Biochemist: The target is the ribonuclease P protein component from a Chloroflexota bacterium.

Target sequence: MPAEQRLRRKSDFDAVFREGIRASRGPLALRARARGEAAEEQPCRFGFAVSSRLGGAVQRNRIRRRLRESVRQLNLTGDCAGLDVVVIARQGAAEADFHQLDATLRSLVRRSLRQLRADGGAS

Starting nanobody: EVQLVESGGGLVQPGRSLTLSCAASGFTLSDSIAGWYRQAPGKQRELVAAIWDGQEPPADSVKGRFTISRDNAKNSIYLQMNSLRPEDTALYYCAAMDSETADLYWGQGTQVTVSS

Structural biologist: Every structure and binding outcome here is computed, not measured.

Biochemist: Numbering sequentially along each chain, what do the binder substitutions W52→V and S99→L do?

Structural biologist: Predicted affinity is about unchanged. Valine gives up tryptophan's packing against target F13, G47, F48 and V86 and its hydrogen bond to the F48 backbone, while leucine in CDR3 settles against target S51 and I88. The gain may offset the loss. Neither is kept.

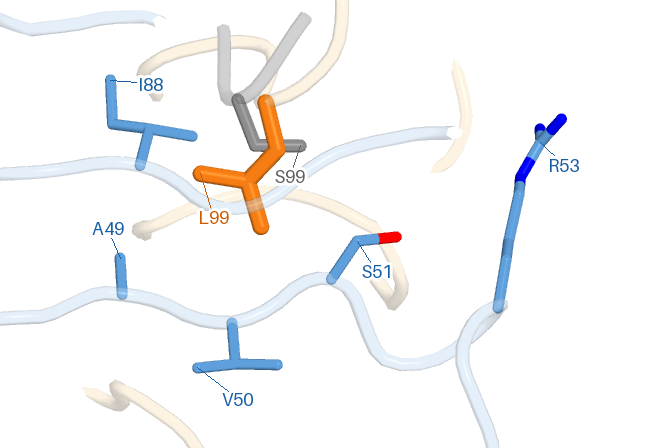
S99→L near target S51 and I88, with the old side chain gray, the new orange and target residues blue. These views use one predicted model apiece and draw its polar contacts as dashes; the description keeps to bonds found in a majority of the models.

Biochemist: What about D31→N with W52→K?

Structural biologist: That variant is predicted to bind worse. It has no reliable placement, so its contacts are unknown. Asparagine lacks the charge that paired binder D31 with target R53, and lysine plausibly suits the tryptophan's nonpolar patch poorly.

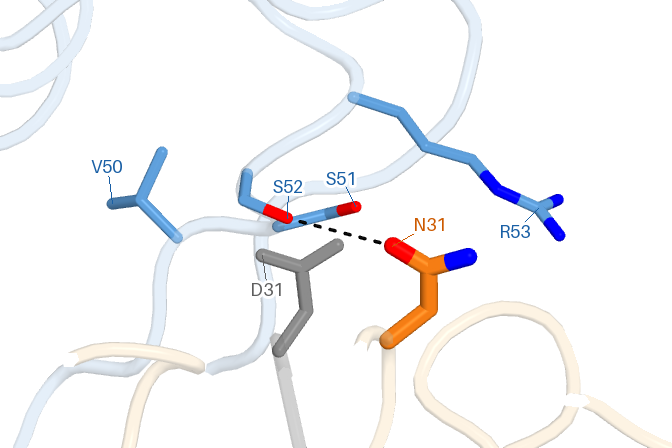
D31→N near target S51, S52 and R53.

Biochemist: And G35→A with P58→D?

Structural biologist: The modelled interface improves, making this the incumbent. Alanine's added methyl reaches target F17, and binder L47 and A50 now meet target F13. Position 58 loses its contact with target K10 and finds no steady partner. Snugger packing around the phenylalanines may be responsible, though neither substitution is isolated.

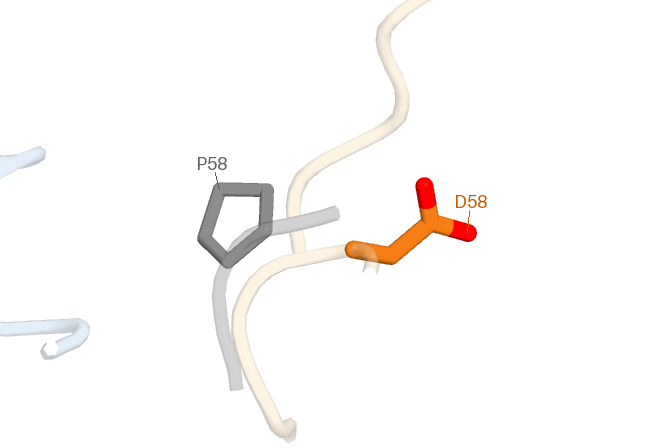
P58→D, with the old binder laid onto the new pose and no target residue close enough to draw.

Biochemist: Building on that, how do E100→Y and D103→E fare?

Structural biologist: Expected binding stays level, so the incumbent stands. Tyrosine still rests against target R53 but loses the salt bridge, along with hydrogen bonds to target R90 and Q91. Either acid at 103 pairs with target R22.

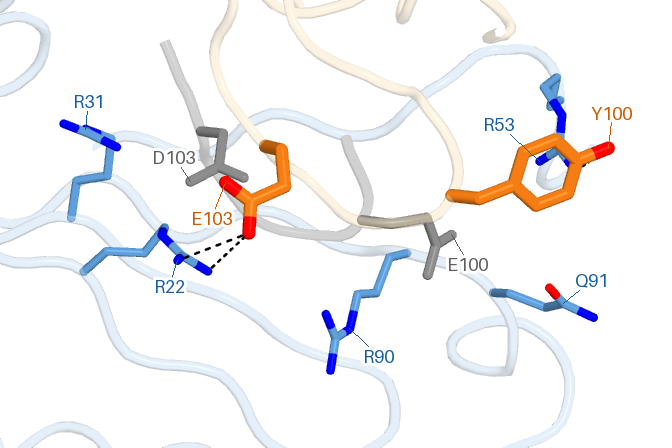
E100→Y and D103→E near target R22, R53 and R90.

Biochemist: What comes of S99→T and E100→A?

Structural biologist: There is no real change in predicted affinity, and both are dropped. Threonine, like serine, only grazes target I88 and R90. Alanine loses the salt bridge to target R53 but keeps the backbone hydrogen bond to R90, suggesting that glutamate's side chain is dispensable.

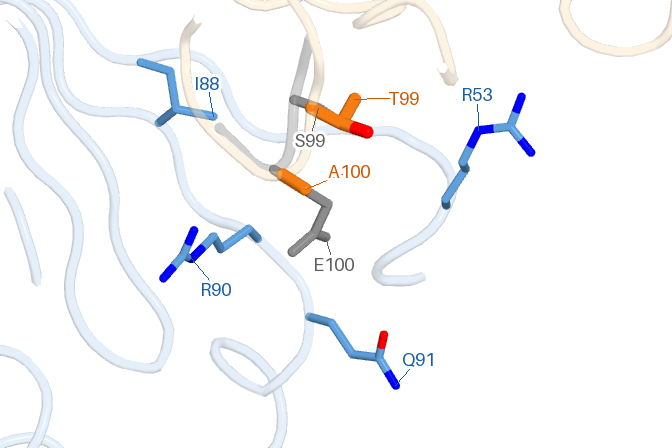
S99→T and E100→A near target R53, I88 and R90.

Biochemist: And Q55→T with E56→T, in CDR2?

Structural biologist: The pair is computed to be neutral and is not kept. Glutamine only brushes target R68, while glutamate and both threonines lack steady contacts, so little is exchanged.

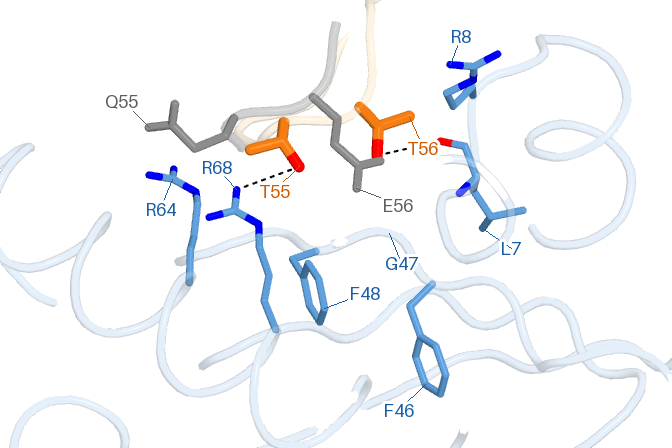
Q55→T and E56→T near target R8, F48 and R68.

Biochemist: What happens with M97→L and E100→D?

Structural biologist: The variant is predicted to bind about as well, leaving the incumbent in place. Leucine retains methionine's contacts with target F17 and R31 but misses I88. Aspartate holds only the backbone bond to target R90. New packing, including binder A102 against target R31, may compensate.

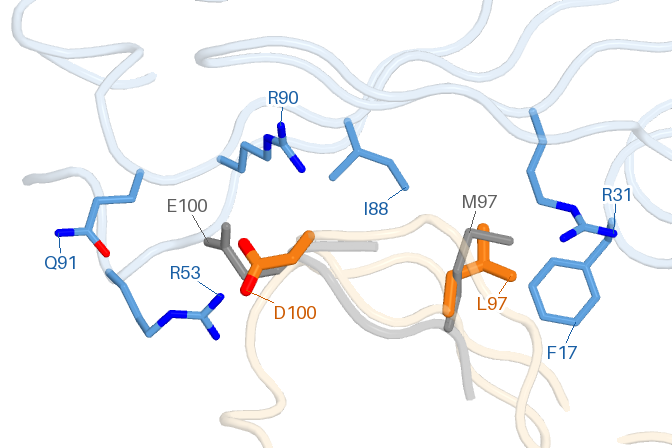
M97→L and E100→D near target F17, R31, I88 and R90.

Biochemist: How about S32→Y with A95→W?

Structural biologist: Predicted affinity decreases sharply, and no dependable pose emerges. In the incumbent, binder A95 sits against target F17, while binder S32 has no steady contact. Large rings might crowd the interface or disturb the nanobody's fold, and either could be responsible.

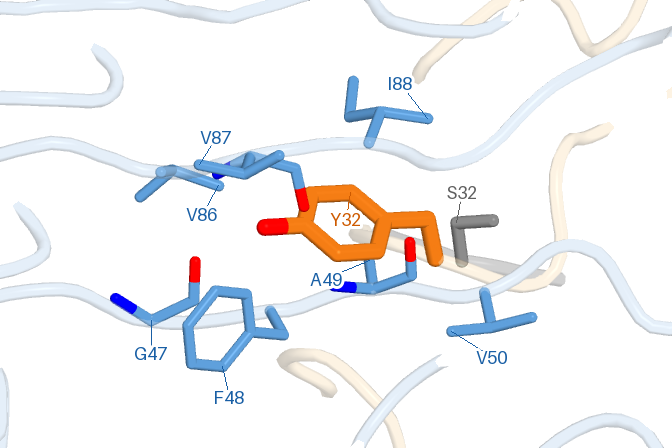
S32→Y, laid onto the earlier design's pose, near target F48, A49 and V50.

Biochemist: What does the trial of G54→R and E100→D show?

Structural biologist: Modelled binding holds steady, and neither is adopted. Glycine lies at the fringe of target F48 and R64, and arginine finds no lasting partner. Aspartate again keeps just the backbone bond to target R90.

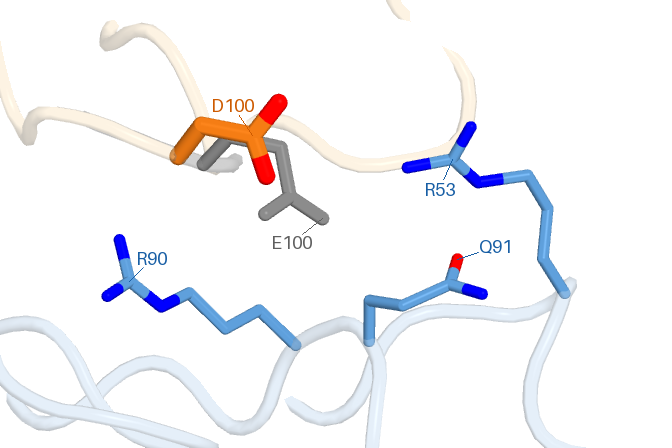
E100→D near target R53, R90 and Q91.

Biochemist: And S32→T with S99→R?

Structural biologist: This is expected to be a weaker binder. Threonine gains packing against target V50 and S51, but arginine puts a positive charge beside target R53, where serine was neutral. Repulsion is a plausible cause. Binder L47 and A50 also lose target F13, and binder D53 loses its salt bridge to target R60.

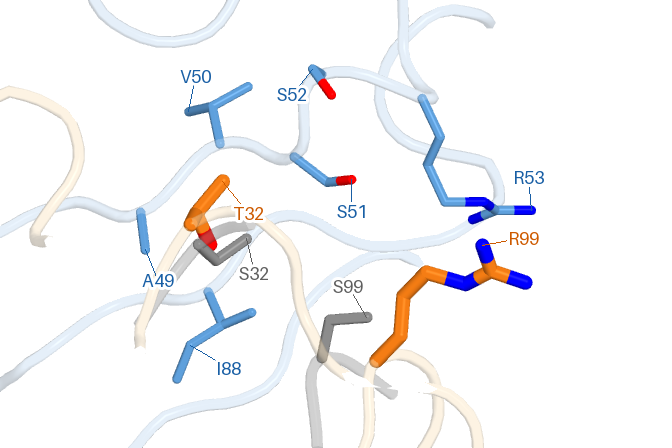
S32→T and S99→R near target V50, S51 and R53.

Biochemist: What about T101→Y and L104→V?

Structural biologist: The design is predicted to bind better and becomes the incumbent. Valine keeps leucine's contact with target F17 and adds R31, whereas tyrosine, like threonine, only skims the surface, now including target S24 and A29. Hydrogen bonds also appear from binder S30 to target S52 and from binder W52 to the target F48 backbone. The credit cannot be divided.

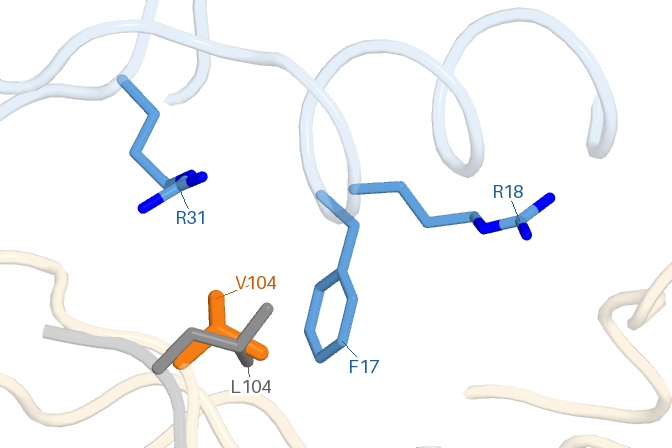
L104→V near target F17, R18 and R31.

Biochemist: From there, what do D53→V and M97→Y do?

Structural biologist: They are computed to be strongly unfavorable, with no trustworthy pose. Valine cannot make aspartate's salt bridge to target R64, and a rigid tyrosine may not fit where flexible methionine lies among target F17, R31 and I88.

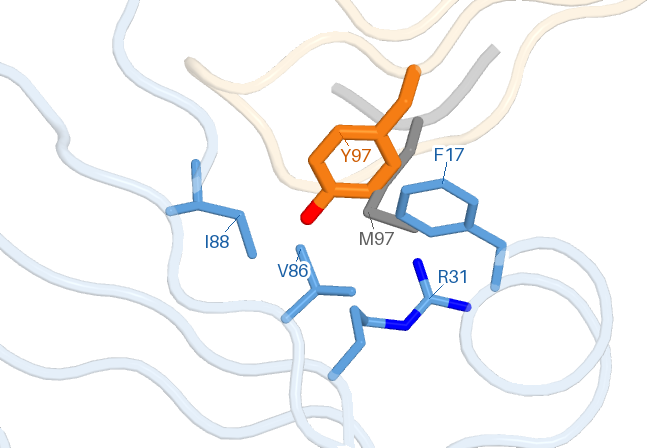
M97→Y near target F17, R31 and I88.

Biochemist: And S99→L together with E100→D?

Structural biologist: Predicted affinity increases, and both are carried forward. Leucine turns serine's glancing contacts into packing against target A49, S51 and I88. Aspartate here preserves both the salt bridge to target R53 and the backbone bond to R90. Leucine filling a largely nonpolar patch seems the likelier contributor, now with binder W52 intact, but it never appears alone.

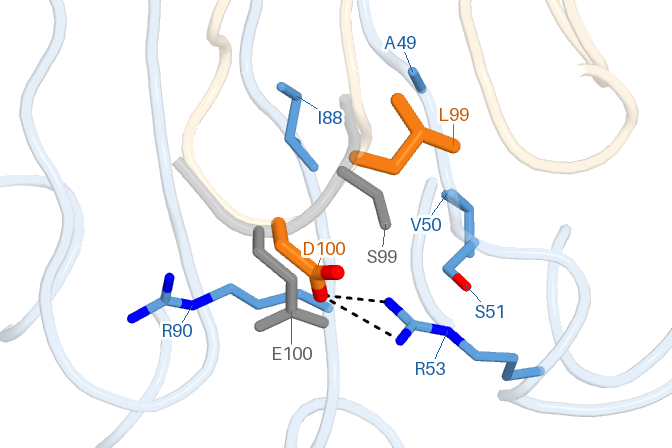
S99→L and E100→D near target A49, S51, R53 and I88.

Biochemist: How does P57→V with M97→L turn out?

Structural biologist: The modelled interface deteriorates greatly. Leucine keeps target F17 but loses R31, valine loses proline's faint contact with target R8, and binder L47 leaves target D14. These modest changes hardly explain the size of the drop. Since M97→L is tolerated in an earlier pair, proline's backbone rigidity may matter.

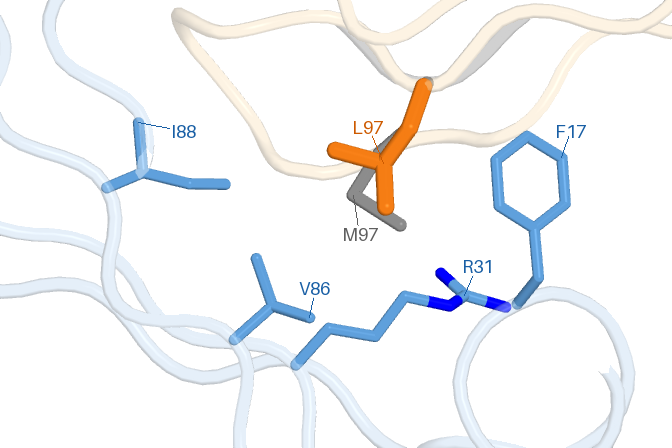
M97→L near target F17, R31 and I88.

Biochemist: What about W52→V with Q55→T?

Structural biologist: That pair is predicted to bind worse. Valine still contacts target F13, as tryptophan does, but threonine loses the hydrogen bond that glutamine now makes to the target F48 backbone. That bond is absent in the earlier, neutral Q55→T trial, which may explain the difference, though losing tryptophan's bulk could also count.

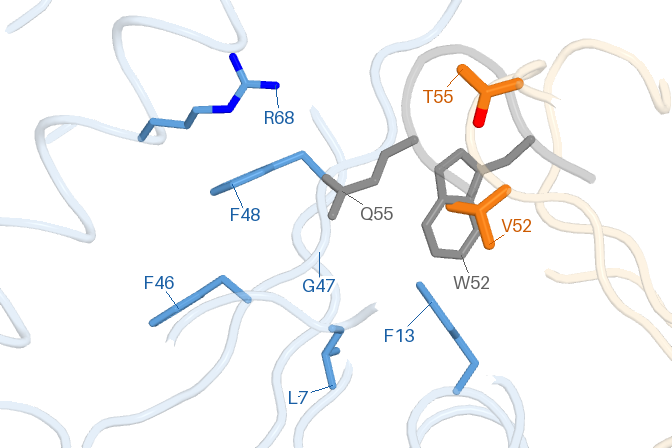
W52→V and Q55→T near target F13, G47 and F48.

Biochemist: And S30→R with D53→T?

Structural biologist: A weaker binder is expected. Binder D53 forms salt bridges with target R60 and R64, whereas threonine merely grazes target A49 and V50. Arginine loses serine's light touch on target S52. The lost charge pairing is the likelier cause, although an extra positive charge may also suit this basic surface poorly.

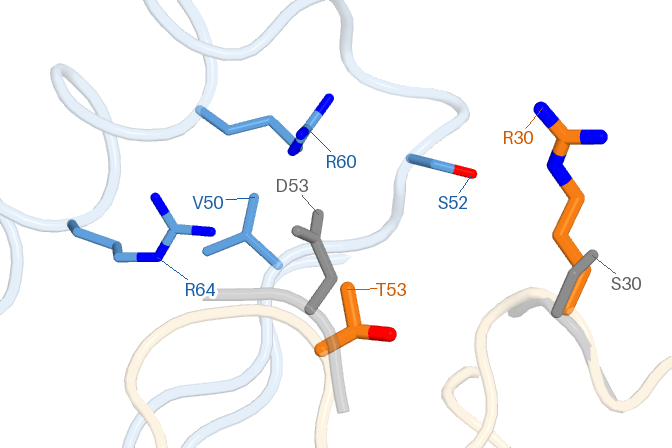
S30→R and D53→T near target S52, R60 and R64.

Biochemist: Which design comes out best overall?

Structural biologist: The incumbent carrying G35→A, P58→D, S99→L, E100→D, T101→Y and L104→V. It is predicted to bind far better than the start, with moderate confidence in its modelled interface.

Final sequence: EVQLVESGGGLVQPGRSLTLSCAASGFTLSDSIAAWYRQAPGKQRELVAAIWDGQEPDADSVKGRFTISRDNAKNSIYLQMNSLRPEDTALYYCAAMDLDYADVYWGQGTQVTVSS

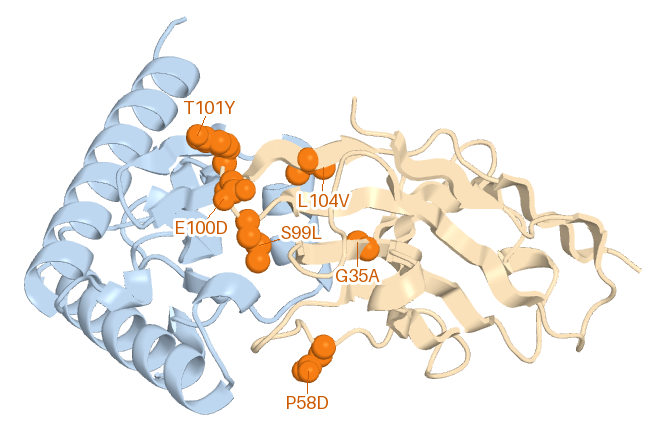
The whole final complex, target pale blue and binder pale orange, with side chains that differ from the start as orange spheres.

Biochemist: So what does this target want from a binder?

Structural biologist: The predictions favor a nonpolar center bordered by acids. Binder Y37, A95, M97, V104 and W106 surround target F17, with Y37 also hydrogen bonding to target D14. Binder I33, L47 and W52 cover target F13, and binder L99 lies against target A49 and I88.

Around them, binder acids meet target arginines: D31 and D100 pair with R53, D53 with R60 and R64, D58 with R8, and D103 with R22. Binder position 100 tolerates varied side chains, but variants lacking the acid at 31 or 53 fare worse. The predictions also favor keeping binder Q55 and P57, and avoiding positive charge at 52 or 99 and bulky aromatics at 32, 95 or 97, though each of these preferences rests on paired substitutions.